Editing a minibinder against a Schleiferilactobacillus protein

The binder covers a mixed surface of strands, loops and helical turns, where exposed hydrophobic side chains lie among charged ones. That surface belongs to a pyridoxamine 5'-phosphate oxidase N-terminal domain-containing protein from Schleiferilactobacillus.

Target sequence: MSKEEIDLNQESGGQAPVDTIGQAEQLLKEATVMQFSTIDKRGFPNIVALTPLKLERSLKQVLFYTDRDTTTVHNIVESSKVSIYCFNERHHCSVGLQGYAGLVSRSEIQKSYVNDLTKYQKSLNYKHPVFLRFTTIFVKVRYQDNVTFQKLLN

The starting design is a helical minibinder of 91 residues: LERIRAEAERLARRWDEEGDYFLVLFFLQMARAKSEADLEERIREYRPMVQTMSGPEAARFDRLAAAAVGGDPAALAELGIYTRDLLASQR

Co-folded model of the target and the binder:
């Protein structure tokens, strides 16, 4: 094996560092919709598209706005375990989150939460509006050819 | 478990009258526990949601959780309120 072949392998052989966590953070920051999966009373996954809030959004938690009487909230009574998925086709990036969902208490709701709602969300005129907080335990990121799986610290 | 589940249902109805949907959800989830182990798991799922607890806060949460799993309905009621207040204090 020639010295030139060895040098070329060294220069091209190392995998460039890939900031998959940073790409996941960017995807979450930009997402206008996320797939929100709950477990129904029969044990089947139920998936809906929910619009996340921009406020307090990170790999560790995401806020959502919905109605108390939806199937999604009823399913959380049976099991708080939730999976979230979002995907950016152009960047070949996807993020799956596994964790728990709960309701934001009335005393915790601030004007900033209401001010963060989009015109679309305000137009929904929910009869019993509630905020959901999703708390992440596990993160799975696919970015191009790279897959990263990580448990977040509590 | 029967006593805890019955109290959880009563508390959910009580807080529904007040419109505190967090507590309604909290107590309905506990009312659906299938066993003491399931009840303990459902309670524990709230621990990471608080995200940050001081040592005394964690100790109080854990004491209330153990008492509720052990069949103390007053501990369950206090746990729900305490959990709500811990989450609010994170703000």
């Amino acid at each position: 094996m020639s010295k030139e072949e060895i040098d070329l392998n060294q220069e091209s052989g190392g995998q460039a560092p890939v900031d998959t966590i940073g790409q996941a953070e960017q995807l979450l920051k930009e997402a206008t919709v996320m797939q929100f999966s709950t477990i129904d009373k029969r044990g089947f996954p139920n998936i809906v598209a929910l619009t996340p809030l921009k406020l307090e959004r990170s790999l560790k938690q995401v806020l959502f706005y919905t109605d108390r009487d939806t199937t999604t909230v009823h399913n959380i009574v049976e099991s708080s375990k939730v999976s979230i998925y979002c995907f950016n086709e152009r960047h070949h990036c996807s993020v799956g989150l596994q964790g728990y969902a709960g309701l934001v208490s009335r005393s915790e709701i601030q004007k900033s939460y209401v001010n963060d709602l989009t015109k679309y969300q305000k137009s929904l005129n929910y009869k019993h509006p509630v905020f959901l907080r999703f708390t992440t335990i596990f993160v799975k990121v696919r970015y191009q050819d790279n897959v990263t799986f990580q448990k977040l610290l509590n | 478990l029967e006593r805890i589940r019955a109290e959880a249902e009563r508390l959910a109805r009580r807080w529904d009258e007040e419109g505190d949907y967090f507590l309604v959800l909290f107590f309905l989830q506990m009312a659906r526990a299938k066993s003491e182990a399931d009840l303990e798991e459902r309670i524990r799922e709230y621990r990471p949601m608080v995200q940050t607890m001081s040592g005394p806060e964690a100790a109080r949460f854990d004491r209330l959780a153990a008492a509720a799993v052990g069949g103390d309905p007053a501990a369950l009621a206090e746990l729900g309120i305490y959990t709500r207040d811990l989450l609010a204090s994170q703000r």

Nothing here is measured: the structures are predicted, and every effect on binding reflects how a model judges the interface. Each mutant is made from, and compared with, the best design so far, called the parent. Edited residues always belong to the binder.

1. What does Tyr21→Asp do in helix 2, where the tyrosine rests against the target's Arg68, His128 and Val130? Predicted affinity is higher, and this mutant becomes the parent. Aspartate keeps those contacts while adding salt bridges to Arg68 and Arg106 and a hydrogen bond to His128. The binder's Gly19 also gains a backbone hydrogen bond to Arg106. A short, negative side chain probably suits this positively charged patch.

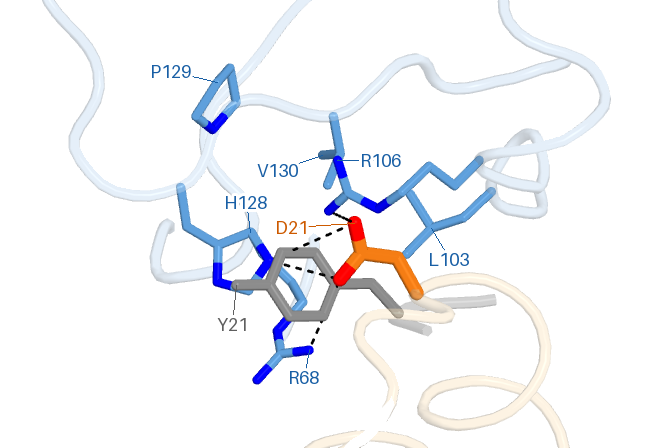
Tyr21→Asp near the target's Arg68, Arg106, His128 and Val130, with the old side chain gray, the new one orange and target residues blue. Here and below, any dashes link polar atoms that lie close in one sampled model; the text goes by what most predictions agree on, which may be fewer bonds.

2. Does Pro56→Glu matter, at a helix 4 position with no lasting target contact? Predicted affinity is about the same, so the parent stays. Glutamate finds no steady partner either, which likely explains the indifference.

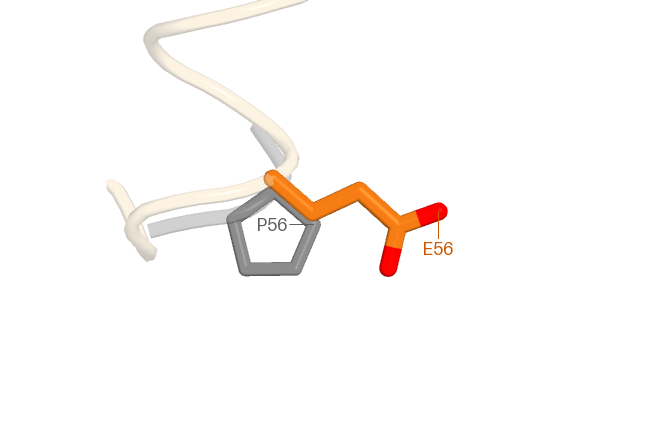
Pro56→Glu, with no target residue close enough to be drawn.

3. How does Asp21→Ser fare, replacing the carboxylate that engages the target's Arg68, Arg106 and His128? The mutant is less likely to bind, by the model, and is set aside. The binder adopts a different pose, with serine against the target's Ser79, Ser80, Lys81 and Tyr100 and a backbone hydrogen bond to Ser80. Without the charge, the original placement may lose an anchor.

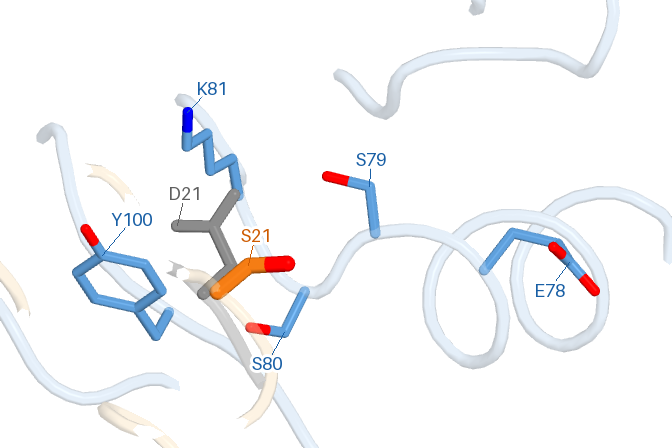
Asp21→Ser, with the old binder laid onto the new pose, near the target's Ser79, Ser80, Lys81 and Tyr100.

4. What about Asp21→Glu, which adds one carbon to the acid lying between the target's two arginines and His128? Predicted affinity is far lower, and aspartate stays. Glutamate makes both salt bridges but loses all contact with His128. Charge alone therefore seems insufficient, and the carboxylate probably has to sit at the right distance from the backbone.

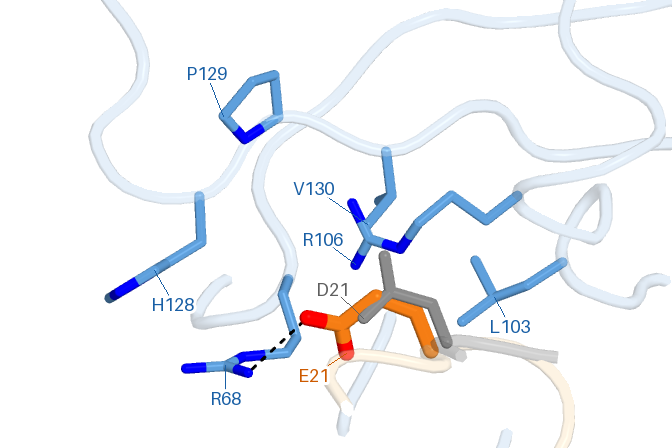
Asp21→Glu beside the target's Arg68, Arg106, His128 and Val130.

5. What follows from Leu25→Tyr, where the helix 2 leucine nestles among the target's Ile76, Val77, Gly102 and Leu103? The edit is predicted to destabilize the complex greatly and is dropped. The model can no longer place the binder reliably, so new contacts cannot be read. A rigid ring with a polar tip may fit poorly in this hydrophobic spot.

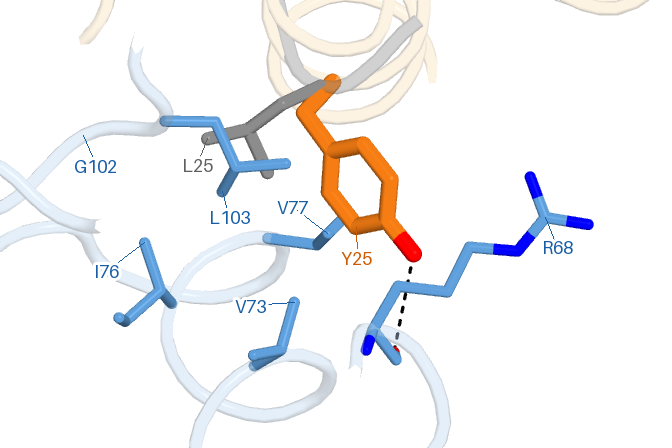
Leu25→Tyr among the target's Ile76, Val77, Gly102 and Leu103.

6. How does Asp21→Gln compare, putting a neutral amide where aspartate pairs with the target's Arg68, Arg106 and His128? By the model, this mutant is much less likely to bind, and the parent stands. Glutamine hydrogen-bonds to Arg68 and touches Val130, but both salt bridges and the His128 contact disappear, as does the bond from the binder's Gly19 to Arg106. It appears to have neither the charge nor the length this site favors.

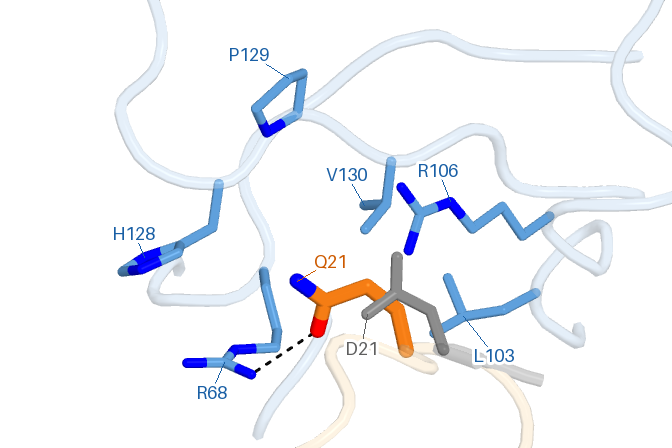
Asp21→Gln near the target's Arg68, Arg106, His128 and Val130.

7. What happens with Leu25→Met, Leu28→Val and Arg32→Gly together? All three original helix 2 residues touch the target's Val77, with Leu25 also reaching Ile76, Gly102 and Leu103, and Arg32 forming a salt bridge to Glu78. Predicted affinity falls steeply, and none is kept. No dependable pose emerges. Altered packing, a missing charge and a helix-loosening glycine could each contribute, but their effects cannot be separated.

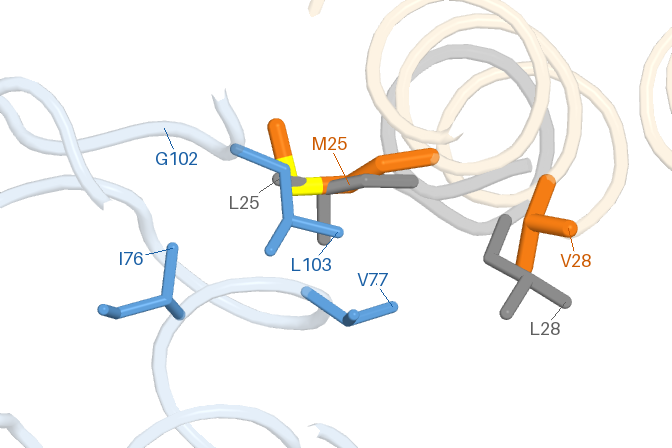
Leu25→Met and Leu28→Val beside the target's Ile76, Val77, Gly102 and Leu103.

8. What is the effect of Arg42→Thr in helix 3, where arginine hydrogen-bonds to the backbone of the target's Val77 and Glu78? It is predicted to destabilize the complex severely, so arginine remains. The binder's position becomes uncertain. Threonine is probably too short to reach the backbone oxygens that accept arginine's hydrogen bonds.

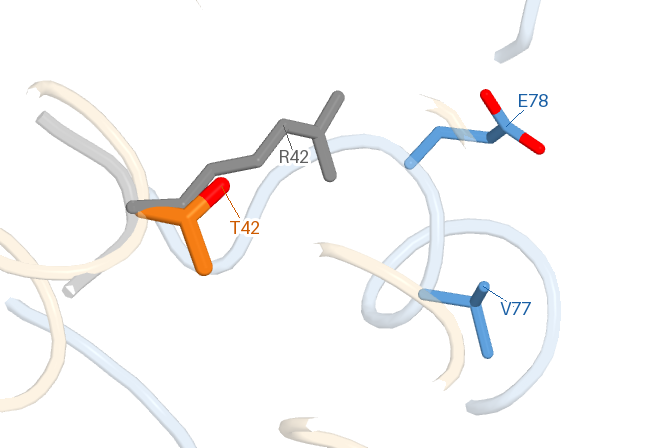
Arg42→Thr near the target's Val77 and Glu78, with the mutant laid onto the earlier design's pose.

9. Where does Asp21→Trp lead, setting a large ring in place of the acid that meets the target's Arg68, Arg106 and His128? Predicted affinity is much lower, and the edit is discarded. Tryptophan leans on Arg68 and Val130, without salt bridges or His128 contact. The binder's Glu18 gains a backbone hydrogen bond to Arg106, but this and the added bulk seem a poor substitute for aspartate's polar network.

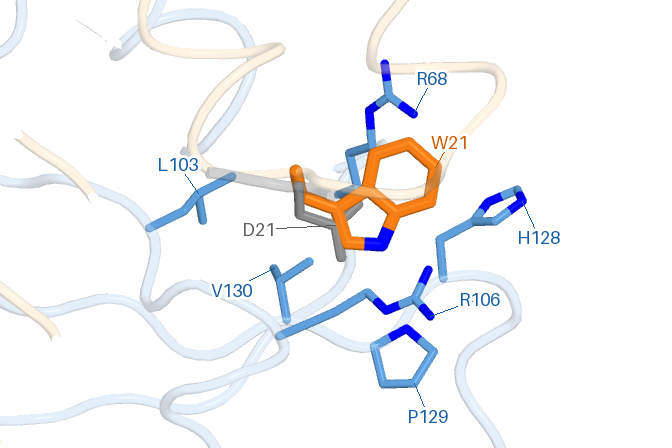
Asp21→Trp beside the target's Arg68, Arg106, His128 and Val130.

10. What does Gly19→Ile do to the loop whose backbone hydrogen-bonds to the target's Arg106? The mutant is far less likely to bind, by the model, and glycine stays. Isoleucine preserves that bond and adds packing against Arg106, yet the binder's Asp21 loses hold of His128. A branched side chain may restrict the loop and shift the nearby aspartate.

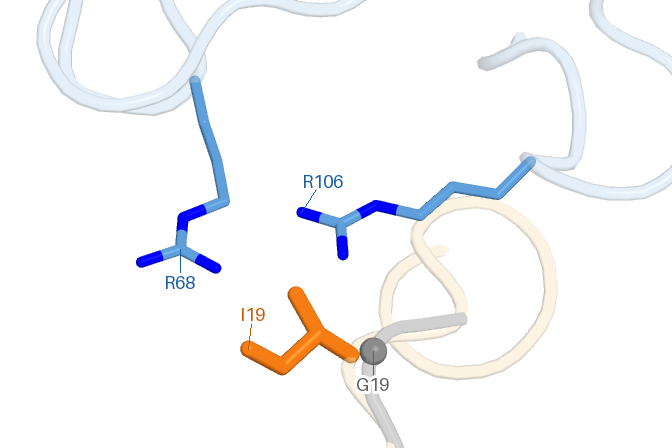
Gly19→Ile near the target's Arg68 and Arg106.

11. How does Arg32→Asn play out, given that arginine lies against the target's Val77 and forms a salt bridge with Glu78? Predicted affinity is lower, so the parent is unchanged. Asparagine hydrogen-bonds to Glu78, and the binder's Lys34 takes over the salt bridge, but position 32 no longer touches Val77. The binder's Asp21 also loses its bridge to Arg106. Arginine's long stem may matter alongside its charge.

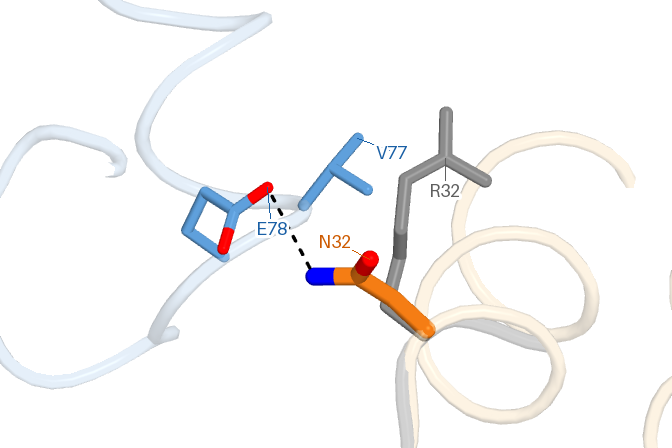
Arg32→Asn beside the target's Val77 and Glu78.

12. What comes of combining Phe22→Leu, Val24→Ile and Leu87→Tyr? Phe22 sits against the target's Ser105, while Val24 only grazes Arg68 and Leu87 brushes Glu108. Together the edits are predicted to destabilize the complex markedly, and all are dropped. The model settles on no trustworthy arrangement. The modest original contacts do not explain so large a change, and no single edit can be blamed.

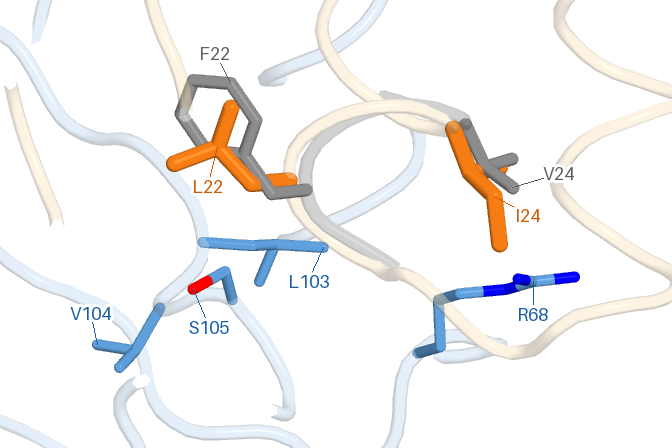
Phe22→Leu and Val24→Ile near the target's Arg68 and Ser105, with the mutant laid onto the earlier design's pose.

13. And Phe22→Trp with Arg42→Asp and Ala88→Asn? In the parent, these positions respectively touch the target's Ser105, hydrogen-bond to the backbone of Val77 and Glu78, and skim Glu108. By the model, the mutant is much less likely to bind, and it goes no further. Its pose is unreliable. Losing Arg42 is a plausible cause, since that alone was costly in mutant 8, but the other edits may contribute.

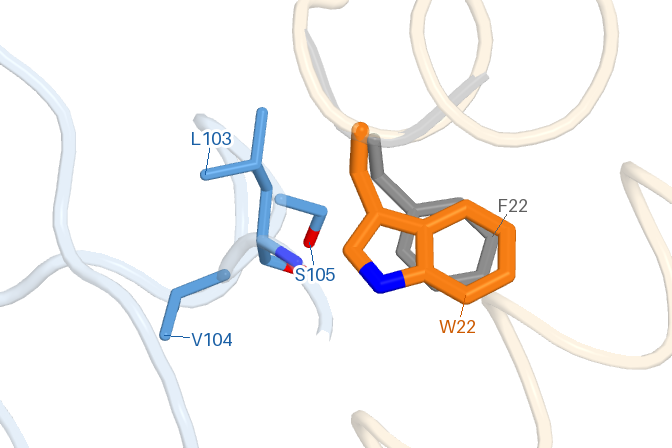
Phe22→Trp near the target's Leu103, Val104 and Ser105, with the mutant laid onto the earlier design's pose.

14. What does Pro48→Phe change in helix 3, where proline touches the target's Tyr100 and Ile137? Predicted affinity rises, making this the new parent. The ring keeps both contacts and extends to Thr135, Thr136 and Asn154. Wider coverage of these strands is the likely benefit, and it comes even though the binder's Asp21 loses its salt bridge to Arg106.

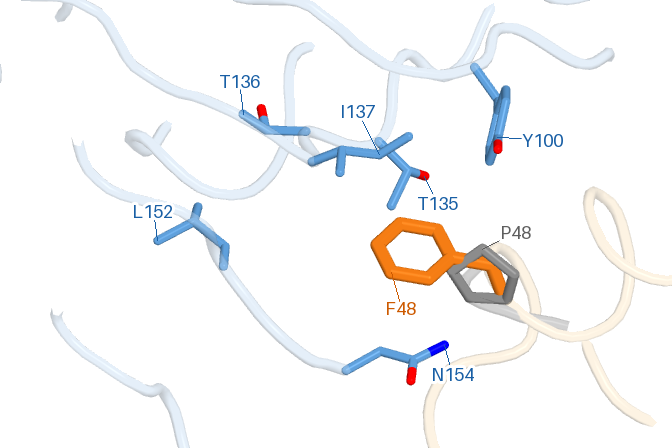
Pro48→Phe against the target's Tyr100, Thr135, Thr136, Ile137 and Asn154.

15. How do Phe48→Tyr, Arg60→Glu and Leu87→Ile fare together? Phe48 covers the target's Tyr100, Thr135, Thr136, Ile137 and Asn154, Arg60 has no steady target partner, and Leu87 grazes Glu108. The set is predicted to stabilize the complex, and all three edits pass into the new parent. Tyrosine retains the packing, hydrogen-bonds to the backbone of Thr136 and bonds through its own backbone to Asn154. The binder's Gln51 gains a hydrogen bond to the target's Gln61. Glu60 stays clear of the target, and Ile87 only brushes Glu108 and Arg133. The contacts point toward tyrosine, though no mutant isolates its contribution.

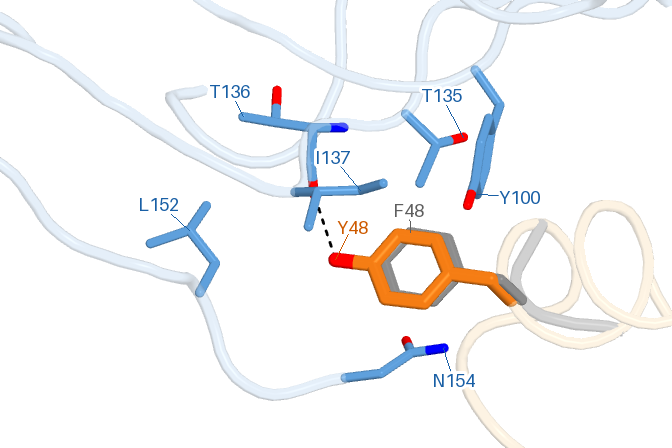
Phe48→Tyr beside the target's Tyr100, Thr135, Thr136, Ile137 and Asn154.

16. What does Tyr48→Asn do where the ring spans the target's Tyr100, Thr135, Thr136, Ile137 and Asn154? Predicted affinity drops sharply, so tyrosine stays. Asparagine touches only Tyr100, and the bond between the binder's Gln51 and the target's Gln61 is gone. The binder's Asp21 regains its Arg106 bridge but loses packing against His128. A small amide probably cannot replace the ring's broad surface.

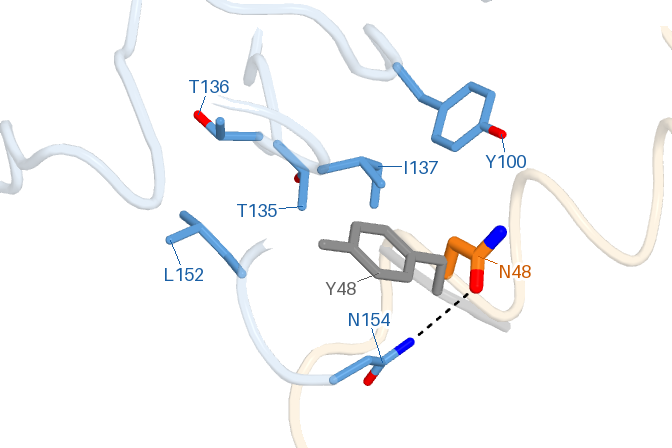
Tyr48→Asn near the target's Tyr100, Thr135, Thr136, Ile137 and Asn154.

17. Does Asp16→Glu alter things in helix 1, where aspartate forms a salt bridge with the target's Arg68? The mutant is about as likely to bind, by the model, and is not adopted. Glutamate makes the same bridge, suggesting that length matters less here than at position 21.

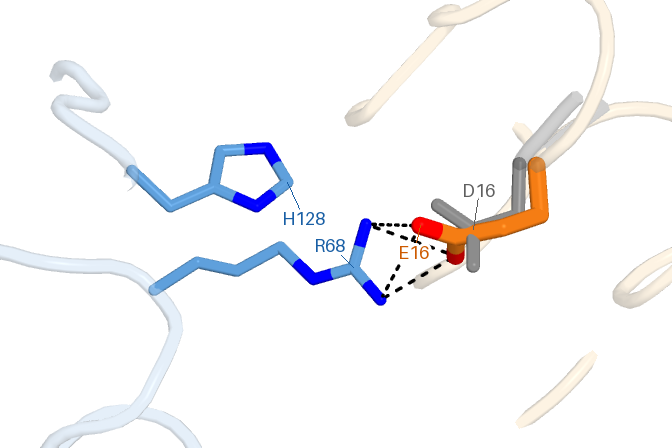
Asp16→Glu near the target's Arg68 and His128.

18. What results from Phe22→Met, where the ring rests on the target's Ser105? Predicted affinity is essentially unchanged, and the parent remains. Methionine touches both Ser105 and Leu103, while the binder's Asp20 gains a hydrogen bond to Ser105. An aromatic ring seems unnecessary here, and the extra contacts bring no evident gain.

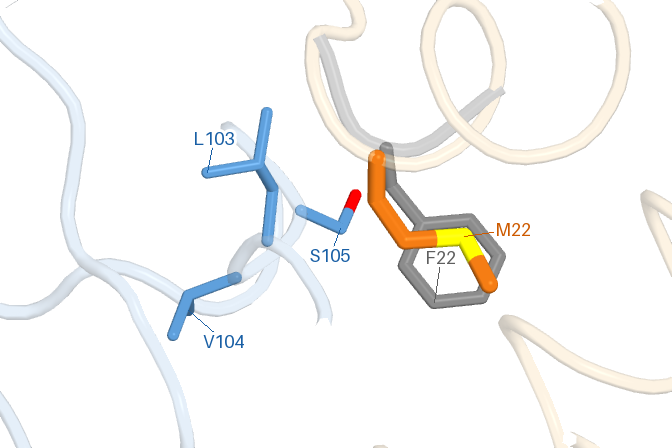
Phe22→Met beside the target's Leu103, Val104 and Ser105.

The best design overall is mutant 15, which differs from the start by Tyr21→Asp, Pro48→Tyr, Arg60→Glu and Leu87→Ile. Its predicted affinity is far higher than the starting design's, and the model is confident in its interface.

Final sequence: LERIRAEAERLARRWDEEGDDFLVLFFLQMARAKSEADLEERIREYRYMVQTMSGPEAAEFDRLAAAAVGGDPAALAELGIYTRDLIASQR

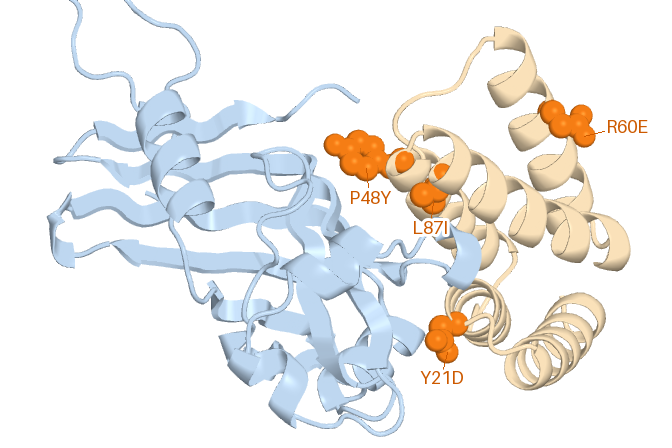
The whole final complex, with the target pale blue, the binder pale orange and the side chains that differ from the start as orange spheres.

For this target, the predictions favor a short acid at binder position 21, facing the target's Arg68 and His128, with glycine in the loop at 19. They favor an aromatic ring at 48, spread across the target's Tyr100, Thr135, Thr136 and Ile137, with tyrosine also offering a hydrogen bond to the backbone. Between these sites, they favor keeping the binder's Leu25 on the hydrophobic patch around Ile76 and Val77, Arg32 against Val77 and Glu78, and Arg42 within reach of the backbone there.

There appears to be more freedom at binder position 16, which takes either acid, at 22, which takes phenylalanine or methionine, and at 56, which takes proline or glutamate. The predictions argue against longer or uncharged residues at 21, isoleucine at 19, tyrosine at 25, shortening Arg32 or Arg42, and a small polar residue at 48.